# Fitting a nanobody to a winged helix-turn-helix protein

How do you grip a surface where oily side chains lie among charged ones? A binder has to cover the former without stranding the latter away from water or a partner. That is the problem posed by our target, a winged helix-turn-helix domain-containing protein from Streptomyces. Every structure and binding verdict here comes from computation rather than measurement.

Target sequence: MSSYPLVGDGIDPVVLSRTLSLPHPQMRVVAFYLTARKDPEFDYGVVMTGQEIAEAIDMNRTTFSKQLPVLTKAGWLRVAQRHGNVTYYGLGPVAEPERSNVVPLRRTA

Starting nanobody: QLQLVESGGGLVQAGGSMRLSCAASRNIKHLAVGWHRQAPGKQRELVAKIFLSRTDFADSVKGRFTISRDNTKNTVYLQMNSLKVEDTAVYYCAAFNYSVLQRYWGQGTQVTVSS

Predicted complex (target, then binder):
């Protein structure tokens, strides 16, 4: 049974397979950011609030929020832009296929 | 287990319209749902997707196709207008569940556009 990511879906199966070493909540958060629309005007960040994202993937808001700093320190996410109390995140260097020369592995937390 | 059932395919003349439906066996609110197509001899490609209120389309169908969702019926619709012979394909509904990181496919429905 083939479960291929398709053109325009935003999921790279090689990048997704790298998430297998993450705890399951972190895998779910990274999977969302891999598939979400990135806005070039927001430094390719995902322009959604944490509440919107948590609801979208059916994750407790507090659980979701706890993943963000861990994933950012590990290089899976990056801060794309801050607007007041809202932070928009994008994909970090570990998640970028074209960044193959970047040392991707960080210590898992 | 999520089941997806496509309907609405068939034969249509070029320039015509057709609406496909994808009925899901469970709530689709938290699913990314999309339509993919596979023409003979070609790779399966994403045509349109919807997640919450956000939509995206392949360049080849922008302006001609629209996608919508009815959460009360657990159904996603693909409205295809101004159909071309190159739109001929088997159309598959797909959903992705972020809770279990799993993708589900329907069995497909044939769309044939005659000139």
């Amino acid at each position: 049974m083939s479960s291929y990511p398709l053109v325009g879906d935003g999921i790279d199966p090689v990048v997704l397979s790298r998430t297998l070493s993450l705890p399951h909540p972190q895998m779910r958060v990274v999977a969302f950011y891999l598939t979400a629309r990135k806005d070039p005007e927001f430094d390719y960040g995902v322009v959604m609030t944490g509440q919107e994202i948590a609801e979208a993937i059916d994750m407790n808001r507090t659980t979701f929020s706890k993943q963000l700093p861990v994933l950012t320190k590990a290089g899976w996410l990056r801060v794309a832009q801050r607007h007041g109390n809202v932070t928009y995140y994008g994909l970090g260097p570990v998640a970028e296929p074209e960044r193959s020369n970047v040392v991707p592995l960080r210590r898992t937390a | 287990q999520l089941q997806l059932v496509e309907s609405g395919g068939g034969l249509v003349q070029a320039g015509g319209s057709m609406r496909l439906s994808c009925a899901a066996s469970r709530n689709i609110k938290h699913l990314a749902v999309g339509w993919h197509r596979q023409a003979p001899g070609k790779q399966r490609e994403l045509v349109a997707k919807i997640f919450l209120s956000r939509t995206d389309f392949a360049d080849s169908v922008k302006g001609r196709f629209t996608i919508s969702r009815d959460n009360t019926k657990n159904t996603v619709y693909l409205q295809m207008n101004s159909l071309k012979v190159e739109d001929t394909a088997v159309y598959y509904c797909a959903a992705f569940n972020y809770s279990v990181l799993q993708r589900y496919w329907g069995q497909g429905t044939q769309v044939t556009v005659s000139s």

Numbering runs sequentially along each chain, without an antibody scheme, and CDR1 to CDR3 are the nanobody's binding loops. Every mutation is made in the working design, the best nanobody so far, and judged against it.

## Round 1: Leu101Ile

Leu101 in CDR3 rests against the target's Met27 and Arg28. What does isoleucine do to binding? It leaves predicted binding about the same, so leucine stays. Ile101 keeps both contacts, while the pose shifts and the binder's Leu46 meets target Leu6. Either hydrophobic shape seems acceptable.

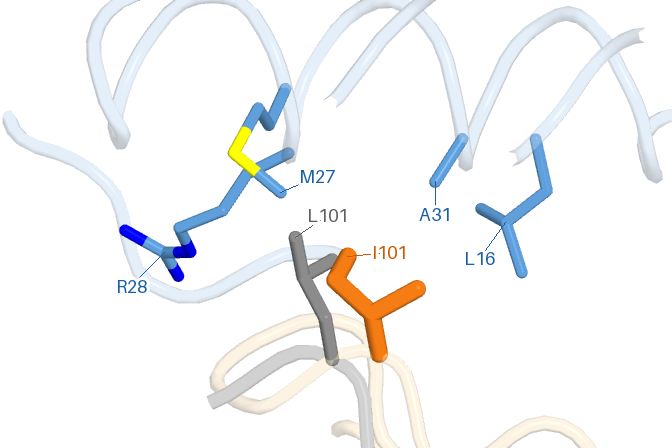
Leu101Ile, with the old side chain gray, the new one orange, and target residues, including Met27 and Arg28, blue. These views use one predicted model apiece and draw its polar contacts as dashes; the discussion ignores those that don't recur across predictions.

## Round 2: Phe51Arg

Phe51 in CDR2 lies against target Phe32 and Ala56. Does arginine make the binder less sticky? Yes, the prediction is less sticky, and no reliable pose emerges. A charge probably sits poorly beside these nonpolar neighbours.

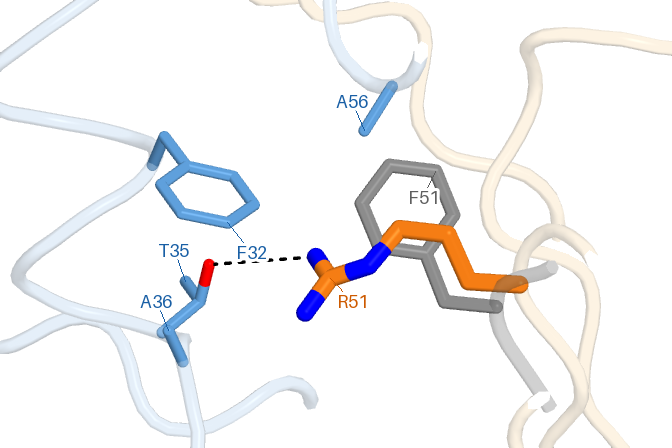
Phe51Arg beside target Phe32 and Ala56.

## Round 3: Tyr98Gly

Tyr98 in CDR3 touches the target's Ala31, Phe32 and Ile57, and hydrogen-bonds to Thr35 and, through its own backbone, to Arg28. Is glycine better, worse or equivalent? Worse, as computed. The binder cannot be placed with confidence, plausibly because removing the side chain empties this patch.

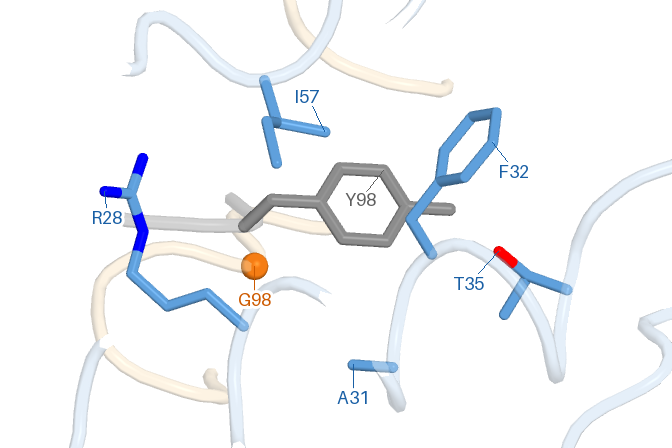
Tyr98Gly laid onto the earlier pose, with target Phe32, Thr35 and Ile57.

## Round 4: Ser99Gly

Next door, Ser99 hydrogen-bonds to target Arg28. Does glycine push affinity up or down? Predicted affinity goes down, and the pose is uncertain. Losing the hydroxyl may cost that bond, and glycine may also loosen the loop.

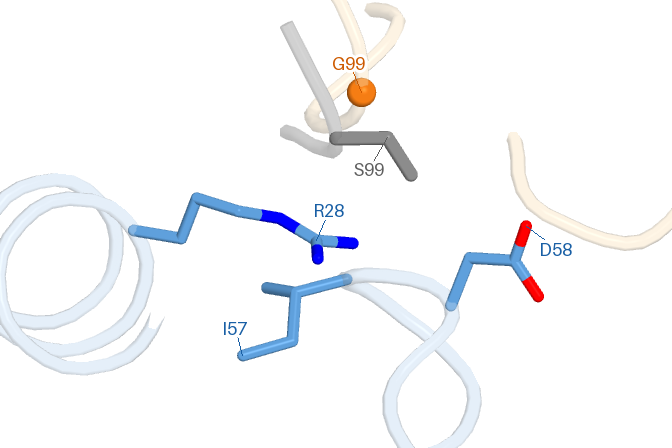
Ser99Gly near target Arg28, Ile57 and Asp58.

## Round 5: Lys49Asn

Lys49 in CDR2 hydrogen-bonds to the backbone of target Thr35. How does asparagine affect binding? It impairs modelled binding and leaves no dependable pose. Asparagine can donate hydrogen bonds too, but is probably too short to make this one.

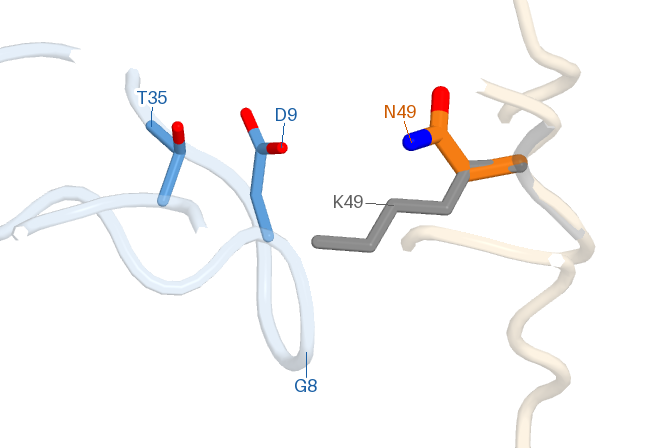
Lys49Asn laid onto the earlier pose, with target Gly8, Asp9 and Thr35.

## Round 6: Arg103Glu

Arg103 in CDR3 forms a salt bridge with target Asp9. Does glutamate loosen the grip? Yes, the grip is predicted to weaken, so we still hold the starting design. No trustworthy pose results, but two facing acids would likely repel.

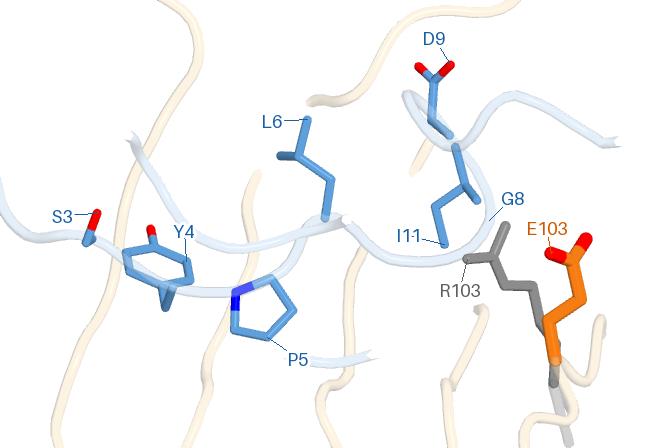
Arg103Glu near target Asp9 and Ile11.

## Round 7: Phe51Val

Return to the binder's Phe51, against target Phe32 and Ala56. Does valine give a better, worse or equivalent binder? A far better one, by prediction, and Val51 enters the working design.

Valine keeps only the Ala56 contact, but the pose shifts: binder Leu46 gains target Val7, and binder Leu52 gains target Glu55. A smaller nonpolar group may let the surrounding surfaces settle together.

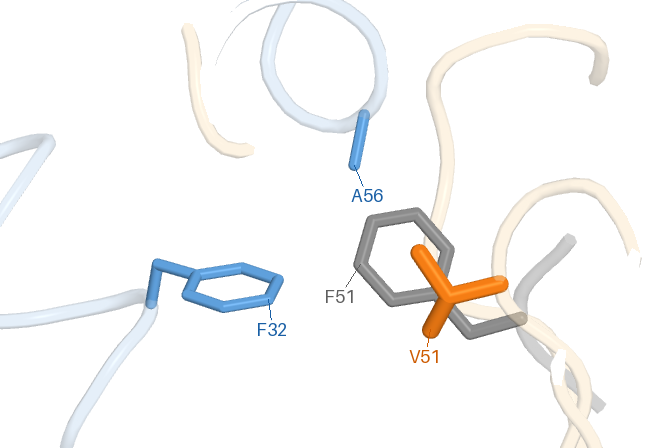
Phe51Val beside target Phe32 and Ala56.

## Round 8: Phe57Tyr

Phe57 in CDR2 only grazes target Val7. Which way does tyrosine move affinity? Neither way appreciably, the prediction suggests, and phenylalanine stays. Tyr57 makes no lasting target contact, so its added hydroxyl probably has little to do.

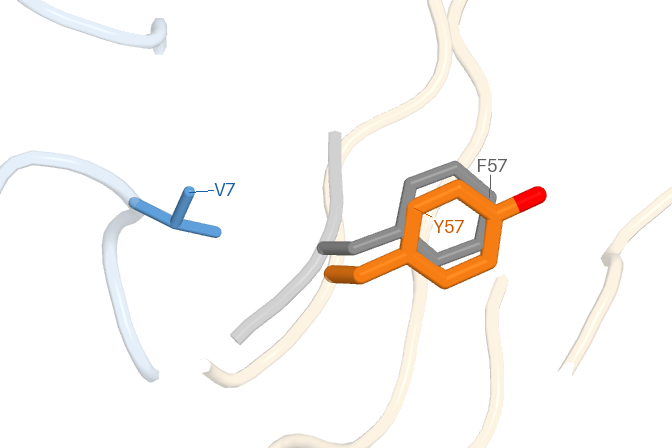
Phe57Tyr with target Val7.

## Round 9: Tyr98Ala

The binder's Tyr98 still spans target Ala31, Phe32 and Ile57 and bonds to Arg28 and Thr35. What does alanine do? It greatly impairs predicted binding, with no convincing pose. A methyl group presumably covers too little of what the ring covers.

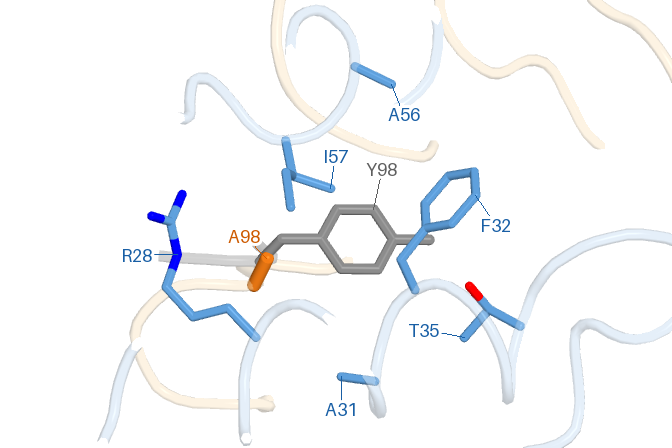
Tyr98Ala laid onto the earlier pose, with target Ala31, Phe32 and Ile57.

## Round 10: Leu52Lys

Leu52 in CDR2 leans on target Glu55 and Ala56. With lysine, is the binder less sticky? Yes, far less, as modelled.

Lys52 keeps both contacts. Elsewhere, binder His30 gains a hydrogen bond to target Asp58, and binder Leu101 reaches target Leu16. However, binder Leu46 loses target Val7 and Asp9, and binder Tyr98 loses its backbone bond to target Arg28. These losses may outweigh the gains. Notice also that lysine forms no salt bridge with the neighbouring acid.

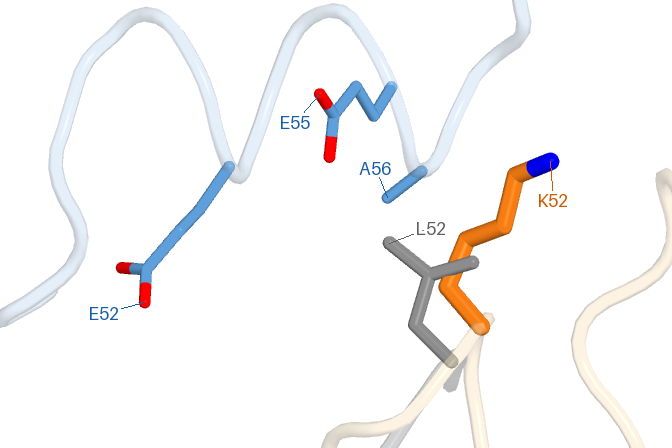
Leu52Lys near target Glu52, Glu55 and Ala56.

## Round 11: Tyr98Val

Could valine stand in for binder Tyr98 against target Ala31, Phe32 and Ile57, for better or worse? The computed binder is far worse, and its pose is unresolved. Though hydrophobic, valine probably lacks the reach, and it has no hydroxyl for target Thr35.

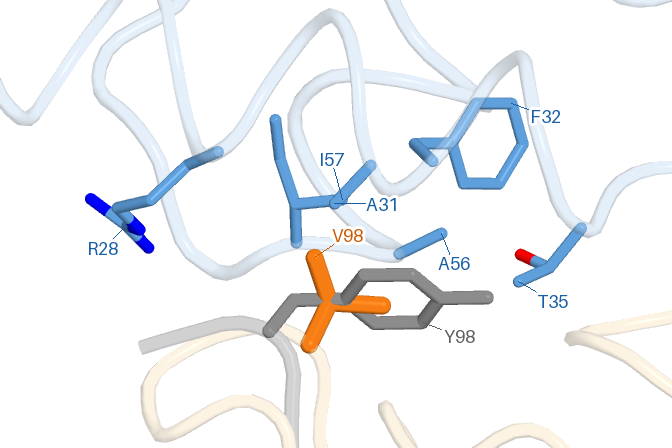
Tyr98Val among target Ala31, Phe32, Thr35 and Ile57.

## Round 12: Arg54His

Arg54 in CDR2 bonds to the backbone of target Val47, touches Met48 and forms a salt bridge with Glu52. Does histidine send affinity up or down? Up, in the prediction, and His54 joins Val51 in the working design.

Histidine keeps target Met48 and hydrogen-bonds to Glu52. The salt bridge and backbone bond disappear, as does binder Leu46's contact with target Val7. These contacts do not explain the gain.

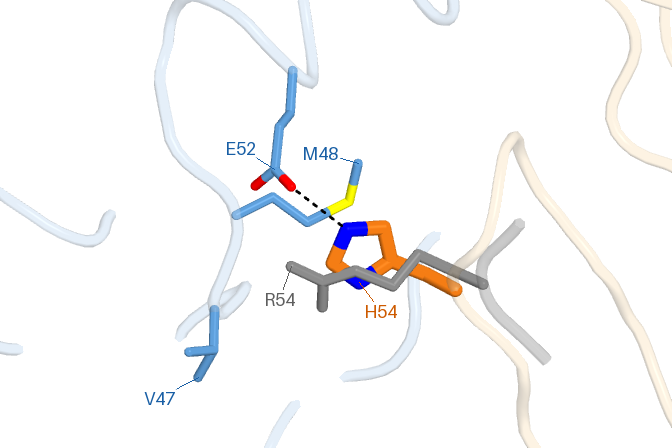
Arg54His beside target Val47, Met48 and Glu52.

## Round 13: Tyr98Arg

Binder Tyr98 both covers target Phe32 and bonds to Thr35. What does arginine, also large and able to hydrogen-bond, do to binding? It severely impairs computed binding. No clear pose emerges, perhaps because burying a charge on this mostly nonpolar patch is costly.

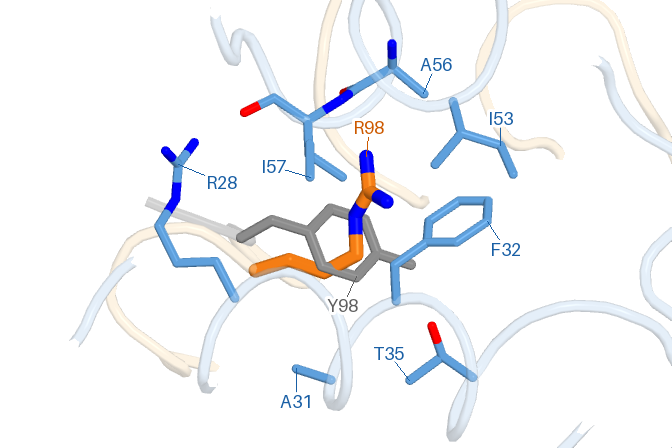
Tyr98Arg laid onto the earlier pose, with target Arg28, Phe32 and Thr35.

## Round 14: Ala32Leu

Ala32 in CDR1 has no consistent contact with the target. Does leucine make the binder less sticky? No, it is predicted to become stickier, and the working design takes Leu32. The longer side chain reaches target Thr35, apparently filling space that alanine leaves open.

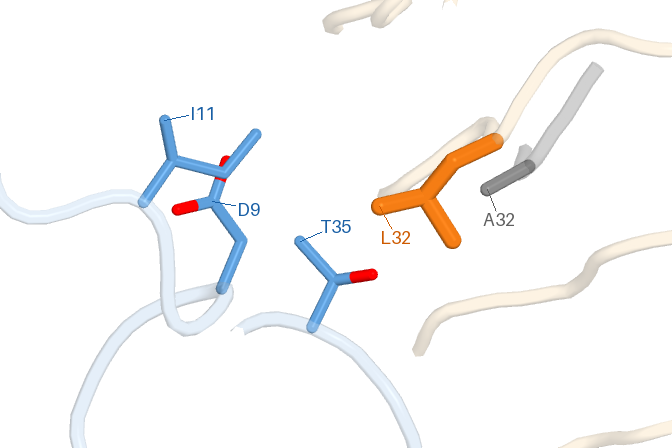
Ala32Leu near target Asp9, Ile11 and Thr35.

## Round 15: Tyr98Leu

Binder Tyr98 retains its packing and its hydrogen bonds to target Arg28 and Thr35. Is leucine better, worse or equivalent? Far worse, by prediction.

Leu98 still touches target Ala31, Phe32 and Ile57, and binder Phe96 gains target Thr35, but both hydrogen bonds vanish. This suggests that hydrophobic contact alone is not enough here.

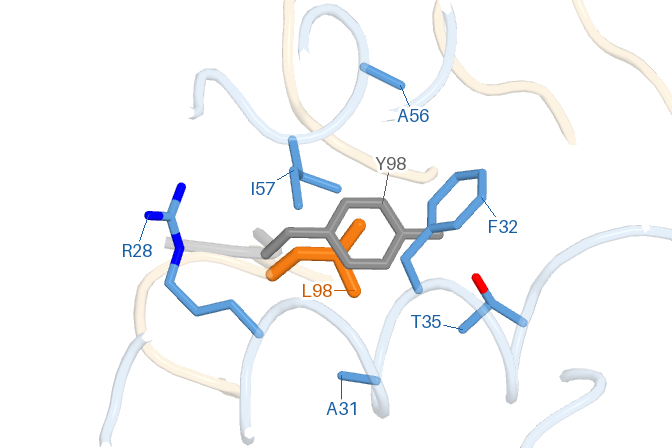
Tyr98Leu among target Arg28, Phe32, Thr35 and Ile57.

## Round 16: Leu101Glu

Binder Leu101 lies on target Met27 and the positively charged Arg28. Does glutamate raise or lower affinity? It lowers expected affinity sharply, leaving the pose in doubt. Since isoleucine is tolerated, this spot seems to need nonpolar packing more than an opposite charge.

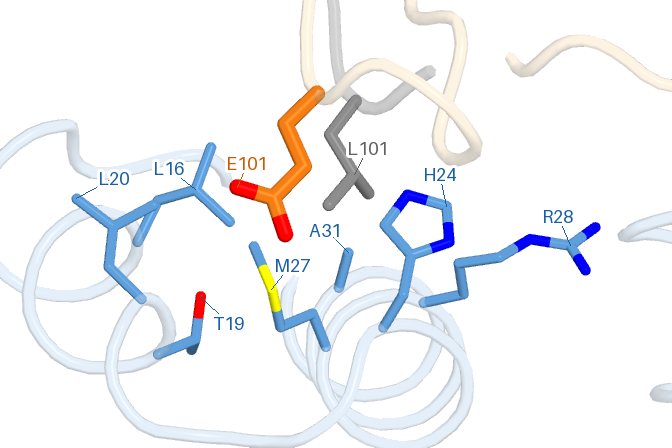
Leu101Glu laid onto the earlier pose, with target Met27 and Arg28.

## Round 17: Lys29Glu

Lys29 in CDR1 just brushes target Glu55. What does reversing its charge do? Predicted binding is essentially unchanged, so lysine stays. Glu29 holds no steady contact, though binder Leu32 picks up target Asp9. Charge probably matters little at this fringe.

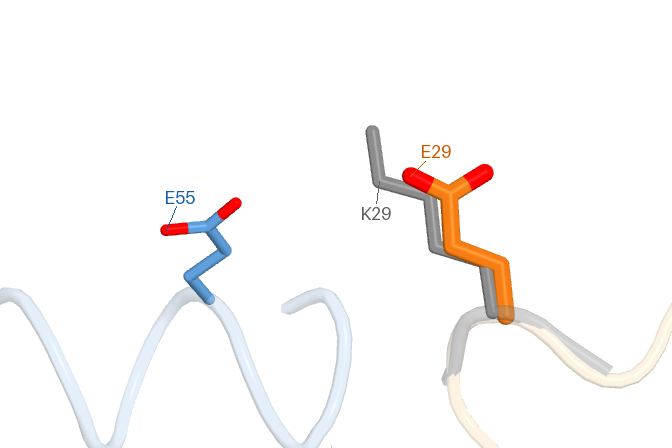
Lys29Glu with target Glu55.

## Round 18: Tyr98Lys

Suppose lysine replaces binder Tyr98 on target Ala31, Phe32 and Ile57. Does the hold weaken? Yes, the modelled hold is far weaker, with no credible pose. A flexible, charged chain is likely a poor substitute for a flat ring tipped with a hydroxyl.

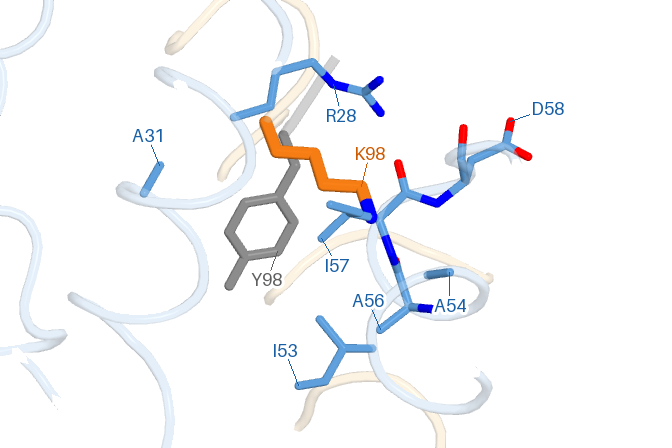
Tyr98Lys laid onto the earlier pose, with target Arg28, Ala31 and Ile57.

## What does this target want?

The best design of the series carries Ala32Leu/Phe51Val/Arg54His. It is predicted to bind far better than the start, with a confidently modelled interface.

Final sequence: QLQLVESGGGLVQAGGSMRLSCAASRNIKHLLVGWHRQAPGKQRELVAKIVLSHTDFADSVKGRFTISRDNTKNTVYLQMNSLKVEDTAVYYCAAFNYSVLQRYWGQGTQVTVSS

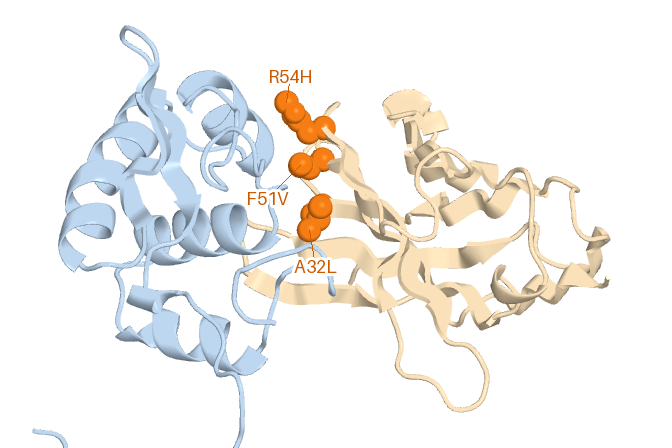
The final complex, target pale blue and binder pale orange, with the Ala32Leu/Phe51Val/Arg54His side chains as orange spheres.

The predictions favor a CDR3 built around Tyr98, which combines nonpolar packing with hydrogen bonding and outperforms every replacement tried. Around it, they favor Ser99 bonding to target Arg28, leucine or isoleucine at 101 against target Met27 and Arg28, and Arg103 paired with target Asp9.

In the other loops, they favor the long Lys49 reaching the backbone of target Thr35, and Leu32 packing against that same residue. They prefer a small nonpolar valine at 51, although it has no steady target contact in the final model, along with Leu52 on target Glu55 and Ala56, and His54 on target Met48.

They disfavor the charges tried at binder positions 51, 52, 98 and 101, an acid at 103, and shorter residues at 49 and 99. The mutations at the fringe positions 29 and 57 make little predicted difference.